We started from a nanobody modelled against the hydrogenase maturation factor HypA, from a candidate division Zixibacteria bacterium.

Target sequence: MCGEIMHELALAESIFHIVEKEMTKYPGSKALKVAIKLGALHEIVPDALQFGFDTMTANTSLAGVQLDIERIPIKGRCRNCGHEIVIEDFVFICPDCFSSDIEMTQGDALEITHLEIE

Starting nanobody: QVQLVESGGGLVQAGGSLRLSCAASGRTSSIVMYGWFRQAPGKERDIVAAISAKGGGSYYADSVKGRFTISRDNAKNTVYLQMNSLKPEDTAVYYCNAISVDAITAEKFDSWGQGTQVTVSS

Folding the sequences together gives this model.
């Protein structure tokens, strides 16, 4: 559905503007790579984000910049048995004791980790 | 911000079948998992089955594998539990559960229905 792509396009636009603003601090330099961490809880399809970002940068001062996406998996801790679990497909059930009482410990990251310039 | 309403419970003889429905309303696009739980008198609420609303993953408690099937219809915002080969130990109040995640903030929320009684007579 076209609506699902809107998340990726909005995020790509946000990244674009952040990098564009940061590059004003380095006149005459060219951005080579922007690296991000993307938590799987955000429901962003990495390939769609990549495509949107590449499209937005193509005819700008950021043309050719590489977007490097590190997917951060969803993890939680079962409050019943204490085990850390990885949630791969949005089924929030402990595989060891079958409790639904899971404290989320990872998967919500959304951050630019660094920008490489020349 | 999600409301859940169960239906389809009732009295059935052992060996019989029932189909439970759970209609979701409100912020249904944020739902990532549906679940069915049950609580027998004097017992804790236990997982019966769960299904991903976004992917293909599902889970069944061992006691119901091969007898119960969870399914969903996203166009209707409805999840179903088909219960076949019912046994007296399946007698419980069945609760619908939804887990929602905000697509932008990644905040996770649980919603619960009020429950529907299933009674299986021998």
């Amino acid at each position: 559905m076209c609506g699902e792509i809107m998340h990726e396009l909005a995020l790509a636009e946000s990244i674009f503007h952040i990098v564009e603003k940061e590059m004003t601090k380095y006149p005459g330099s060219k951005a080579l790579k922007v690296a991000i961490k993307l938590g799987a809880l955000h429901e962003i399809v990495p390939d769609a984000l990549q495509f949107g970002f590449d499209t937005m940068t193509a005819n700008t001062s950021l043309a050719g910049v590489q977007l490097d996406i590190e997917r951060i998996p969803i993890k939680g801790r079962c409050r019943n048995c204490g085990h850390e679990i990885v949630i791969e497909d949005f089924v929030f059930i402990c595989p060891d004791c079958f409790s639904s009482d899971i404290e989320m410990t990872q998967g919500d990251a959304l951050e630019i980790t660094h920008l490489e310039i020349e | 911000q999600v409301q859940l309403v169960e239906s389809g419970g009732g009295l059935v003889q052992a060996g019989g079948s029932l189909r439970l429905s759970c209609a979701a309303s409100g912020r249904t696009s944020s739902i990532v998992m549906y679940g069915w739980f049950r609580q027998a008198p004097g017992k804790e609420r236990d997982i019966v089955a769960a299904i991903s609303a976004k992917g293909g993953g599902s889970y069944y408690a061992d006691s119901v594998k091969g007898r119960f099937t969870i399914s969903r219809d996203n166009a209707k915002n409805t999840v179903y539990l088909q219960m076949n080969s019912l046994k007296p130990e399946d007698t419980a109040v069945y609760y619908c559960n939804a887990i929602s995640v905000d697509a932008i903030t990644a905040e996770k929320f649980d919603s619960w229905g009020q429950g529907t009684q299933v009674t299986v007579s021998s």

Every structure and outcome here was computed by a model judging predicted interfaces, and none was measured. Numbering runs sequentially along each chain, without an antibody scheme.

The nanobody's Val32 and Met33, in CDR1, rested on the target's hydrophobic stretch from Phe90 to Phe92. Its framework Ile47 and CDR2 Tyr59 covered target Ile93 and Phe98, while its Ser52 hydrogen-bonded to the backbone of target Asp89. CDR3 reached from target Phe92 and Met104 across to His7, Leu41 and His42.

## Design 1: position 57

Gly57Tyr, in CDR2, made neither a better nor a poorer predicted binder. The ring lay against target Asp89 and Val91, which glycine had only grazed. However, the binder lost contacts at Ser52, Lys54 and Tyr59, perhaps cancelling the gain.

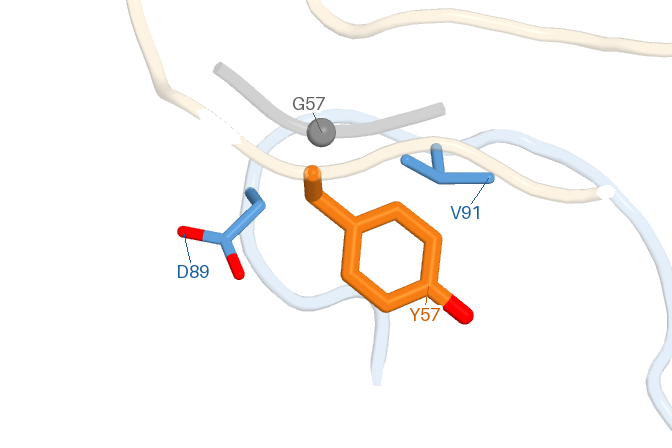
Gly57Tyr beside target Asp89 and Val91, with the old side chain gray, the new one orange and target residues blue. Here and below, any dashes link polar atoms that lie close in one sampled model; some don't hold up in repeat predictions, and the text doesn't count them.

## Design 2: position 104

With Ile104Met in CDR3, predicted binding stayed about level. Methionine kept the backbone hydrogen bond to target His42 and reached target His7, while binder Gly57 gained a backbone bond to target Asp89. These additions were not enough to displace the starting design.

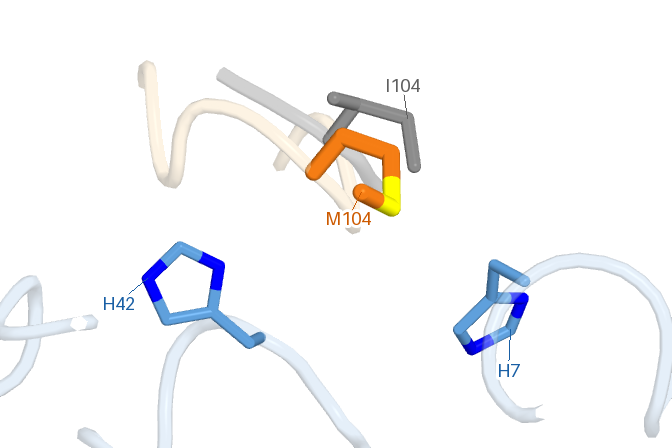
Ile104Met near target His7 and His42.

## Design 3: positions 57 and 58

Gly57Ala/Ser58Leu gave a comparable predicted binder, and was also set aside. Alanine settled against target Asp89 and Val91, but leucine found no consistent partner where serine had brushed target Val91. Extra nonpolar contact here apparently offered little.

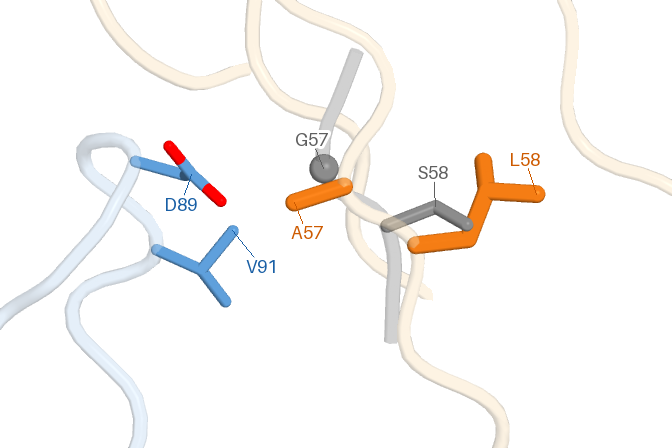
Gly57Ala/Ser58Leu with target Asp89 and Val91.

## Design 4: position 57

Gly57Ser produced a better predicted binder and became the running best. Serine hydrogen-bonded to target Asp89 through both backbone and side chain. The binder's Ser52 now engaged that aspartate's side chain too, and its Lys54 moved from target Glu43 to Phe90. A small hydroxyl side chain probably suits this spot because it can donate to the carboxylate without crowding its neighbours.

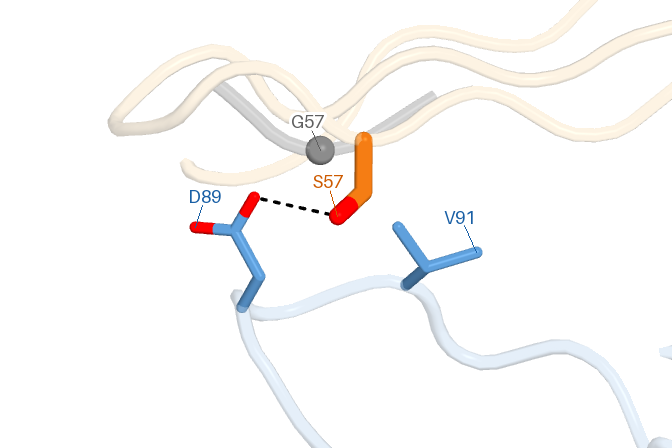
Gly57Ser next to target Asp89 and Val91.

## Design 5: positions 32, 56 and 59

Val32Tyr/Gly56Ala/Tyr59Ser was a poorer predicted binder than the running best. Tyr32 gained a hydrogen bond to target Glu43 but gave up Phe92, and Ser59 kept target Phe98 but lost Ile93. Ala56 retained its backbone bond to target Asp89, although binder Gly55 lost its own. Reduced hydrophobic coverage may have mattered, but no change was isolated.

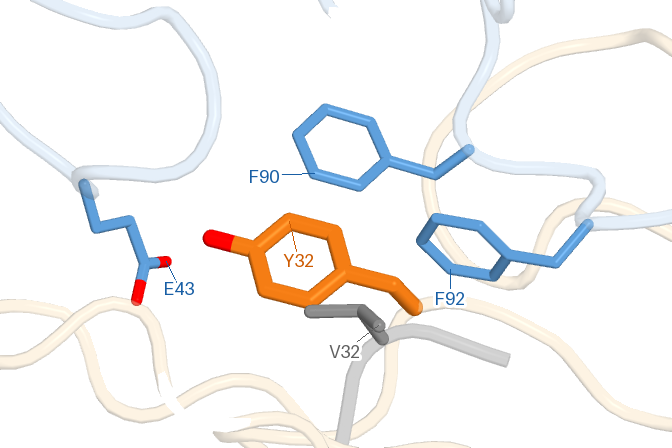
Val32Tyr among target Glu43, Phe90 and Phe92.

## Design 6: positions 57 and 104

A poorer predicted binder came from Ser57Gly/Ile104Val. Restoring glycine removed the bonds from position 57 to target Asp89, along with binder Ser52's bond to that side chain, consistent with design 4. The shorter valine also lost target His7 and the backbone bond to His42, so both changes could have contributed.

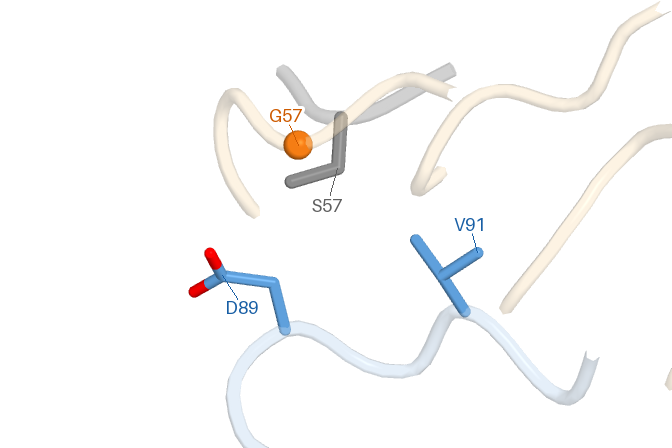
Ser57Gly beside target Asp89 and Val91.

## Design 7: positions 52 and 99

Ser52His/Ile99Val made a far poorer predicted binder. The model could not place it reliably, leaving no new contacts to interpret. Ser52 had bonded to target Asp89, and Ile99 had leaned on target Phe92. Histidine may have been too bulky for the serine's niche.

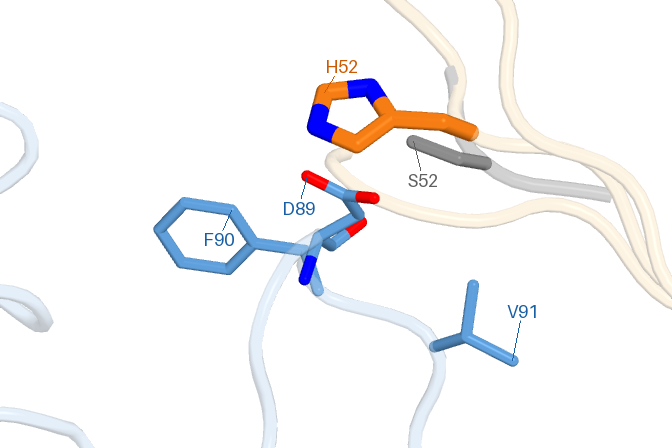
Ser52His with target Asp89, Phe90 and Val91.

## Design 8: position 101

Val101Ala alone was enough to give a much poorer predicted binder. Again, no dependable binding arrangement emerged. This CDR3 valine had rested against target Leu41, so its branched hydrophobic side chain probably anchored the loop or supported its shape.

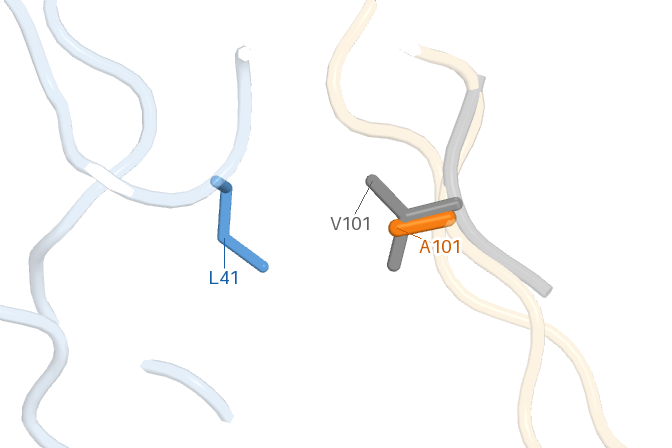
Val101Ala opposite target Leu41.

## Design 9: positions 55 and 59

Gly55Glu/Tyr59Trp also yielded a far poorer predicted binder. Tryptophan covered target Ile93 and Phe98 much as tyrosine had. Glutamate, however, lost glycine's backbone bond to target Asp89 and put a negative charge against that acid, while binder Ser52 lost its hold on the aspartate's side chain. That makes position 55 the likelier cause.

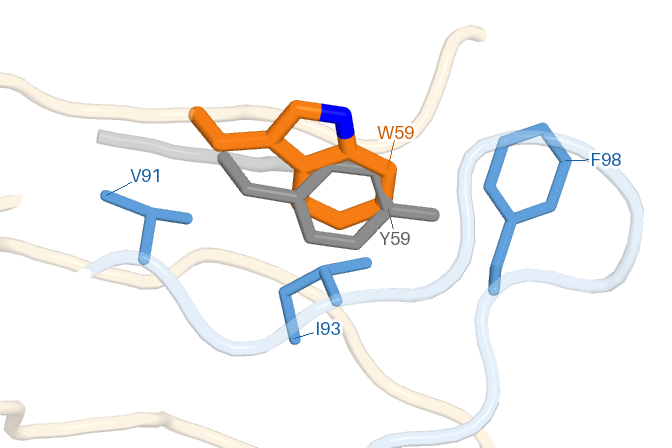
Tyr59Trp over target Val91, Ile93 and Phe98.

## Design 10: positions 55 and 104

The result of Gly55Asn/Ile104Leu was a poorer predicted binder. Asparagine bonded to target Asp89 through its side chain, but backbone bonds from binder positions 55 and 56 disappeared, as did Ser52's bond to the carboxylate. Leucine kept the backbone bond to target His42 but lost His7. Even a plausible hydrogen-bond donor seemed to disturb this glycine-rich turn.

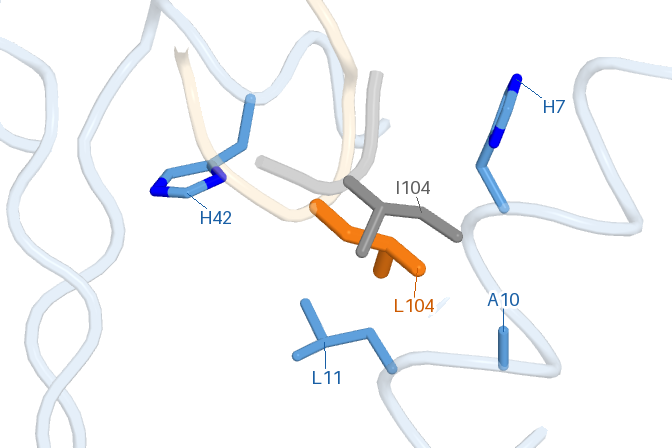
Ile104Leu near target His7, Ala10, Leu11 and His42.

## Design 11: positions 32, 33 and 106

Val32Asp/Met33Val/Ala106Lys was a markedly poorer predicted binder, and its placement was unresolved. The original CDR1 pair had covered target Phe90, Val91 and Phe92, while Ala106 had fitted against target Leu41, His42 and Asp108. Putting a carboxylate against aromatic rings could be costly, but the changes cannot be separated.

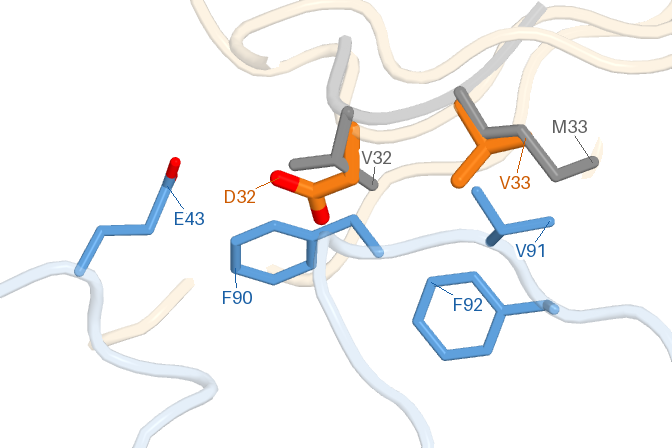
Val32Asp/Met33Val laid onto the earlier design's pose, with target Glu43, Phe90, Val91 and Phe92.

## Design 12: positions 59, 99 and 108

Tyr59Lys/Ile99Lys/Lys108Asn proved a better predicted binder and took over as the running best. Lys59 traded target Ile93 for Val91 and kept Phe98, which framework Ala61 now touched too. Lys99 still lay against target Phe92, presumably through its hydrocarbon stem. Asn108 left that ring and only skimmed target Met104. These contacts do not clearly explain the gain.

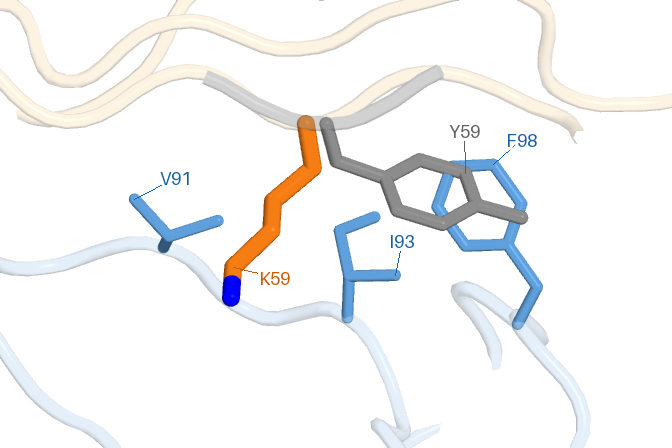
Tyr59Lys beside target Val91, Ile93 and Phe98.

## Design 13: positions 59 and 103

With Lys59Val/Ala103Arg, we obtained a better predicted binder, and both changes were carried forward. Valine touched target Val91, Ile93 and Phe98 together, and binder Met33 also reached Ile93. Arginine kept alanine's contacts with target His7 and His42, adding a salt bridge to Glu8 and a hydrogen bond to the backbone of Glu43. Each residue matched its surroundings, one hydrophobic and the other acidic, so either could have helped.

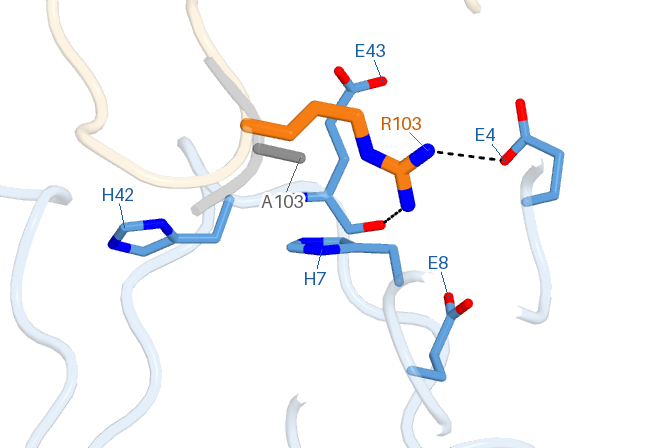
Ala103Arg among target Glu4, His7, Glu8, His42 and Glu43.

## Design 14: positions 55 and 103

Gly55Leu/Arg103Glu turned the running best into a poorer predicted binder. Glutamate retained only target His7, losing the salt bridge and hydrogen bonds, as one might expect from reversing a charge near acids. Leucine touched target Asp89, but that residue lost hydrogen bonds from binder positions 52, 55 and 56.

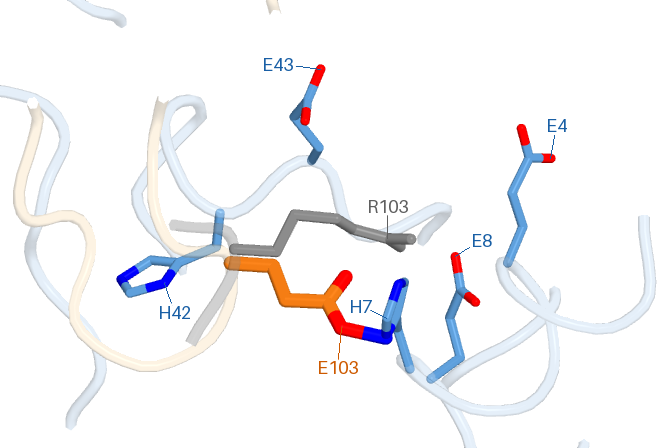
Arg103Glu with target Glu4, His7, Glu8, His42 and Glu43.

## Design 15: positions 56, 101 and 108

Gly56Leu/Val101Ser/Asn108Gln came out as a poorer predicted binder. Leu56 lost the backbone bond to target Asp89, Ser101 scarcely reached target Leu41, and binder Lys54 lost its salt bridge to target Glu43. Gln108 added contact with target Phe92, apparently too little to compensate. The loss at position 101 echoed design 8.

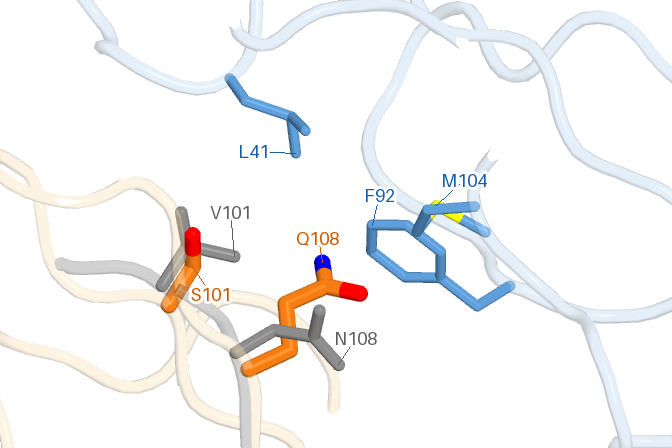
Val101Ser/Asn108Gln near target Leu41, Phe92 and Met104.

## Design 16: positions 52, 57 and 99

Ser52Phe/Ser57Pro/Lys99Arg gave a far poorer predicted binder, for which the model found no trustworthy placement. Lys99 had touched target Phe92, and both serines had bonded to target Asp89. Phenylalanine has no hydroxyl, and proline lacks even a backbone NH, so losing those donors is a plausible explanation.

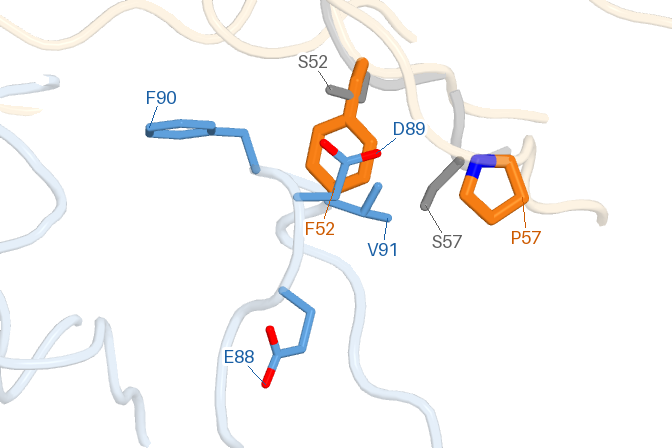
Ser52Phe/Ser57Pro laid onto the earlier design's pose, with target Glu88, Asp89, Phe90 and Val91.

## What the predictions favor

The best overall was design 13, carrying Gly57Ser/Tyr59Val/Ile99Lys/Ala103Arg/Lys108Asn. It was a far better predicted binder than the start, with a moderately confident modelled interface.

Final nanobody: QVQLVESGGGLVQAGGSLRLSCAASGRTSSIVMYGWFRQAPGKERDIVAAISAKGGSSVYADSVKGRFTISRDNAKNTVYLQMNSLKPEDTAVYYCNAKSVDRITAENFDSWGQGTQVTVSS

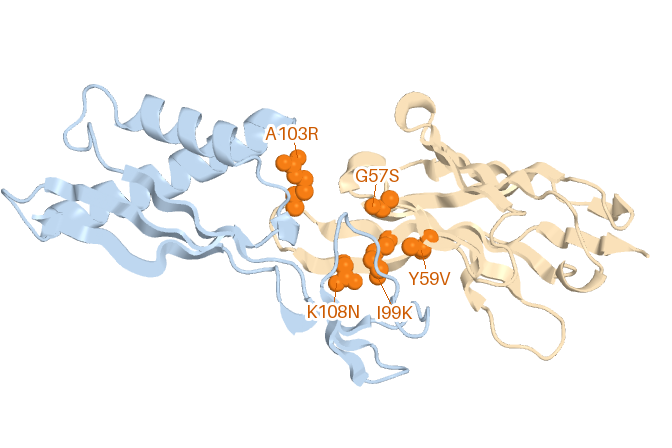
The whole final complex, with the target pale blue, the binder pale orange and side chains that differ from the start as orange spheres.

Around target Asp89, the predictions favor small hydrogen-bond donors: serines at binder positions 52 and 57, with glycines at 55 and 56 offering their backbones. Along target Phe90 to Ile93 and Phe98, they favor hydrophobic cover from binder Val32, Met33, Ile47 and Val59, although lysine was accommodated at 59 and 99.

In CDR3, they favor Val101 against target Leu41, a backbone bond from position 104 to target His42, and arginine at 103 reaching target Glu8. The evidence is cleanest for the binder's Ser57 and Val101, which were tested by single changes.

The predictions argue against bulk at binder position 52, replacing the glycines at 55 and 56, shrinking Val101, and placing acids at 32, 55 or 103, where they would face the target's aromatic rings or its own negative charges.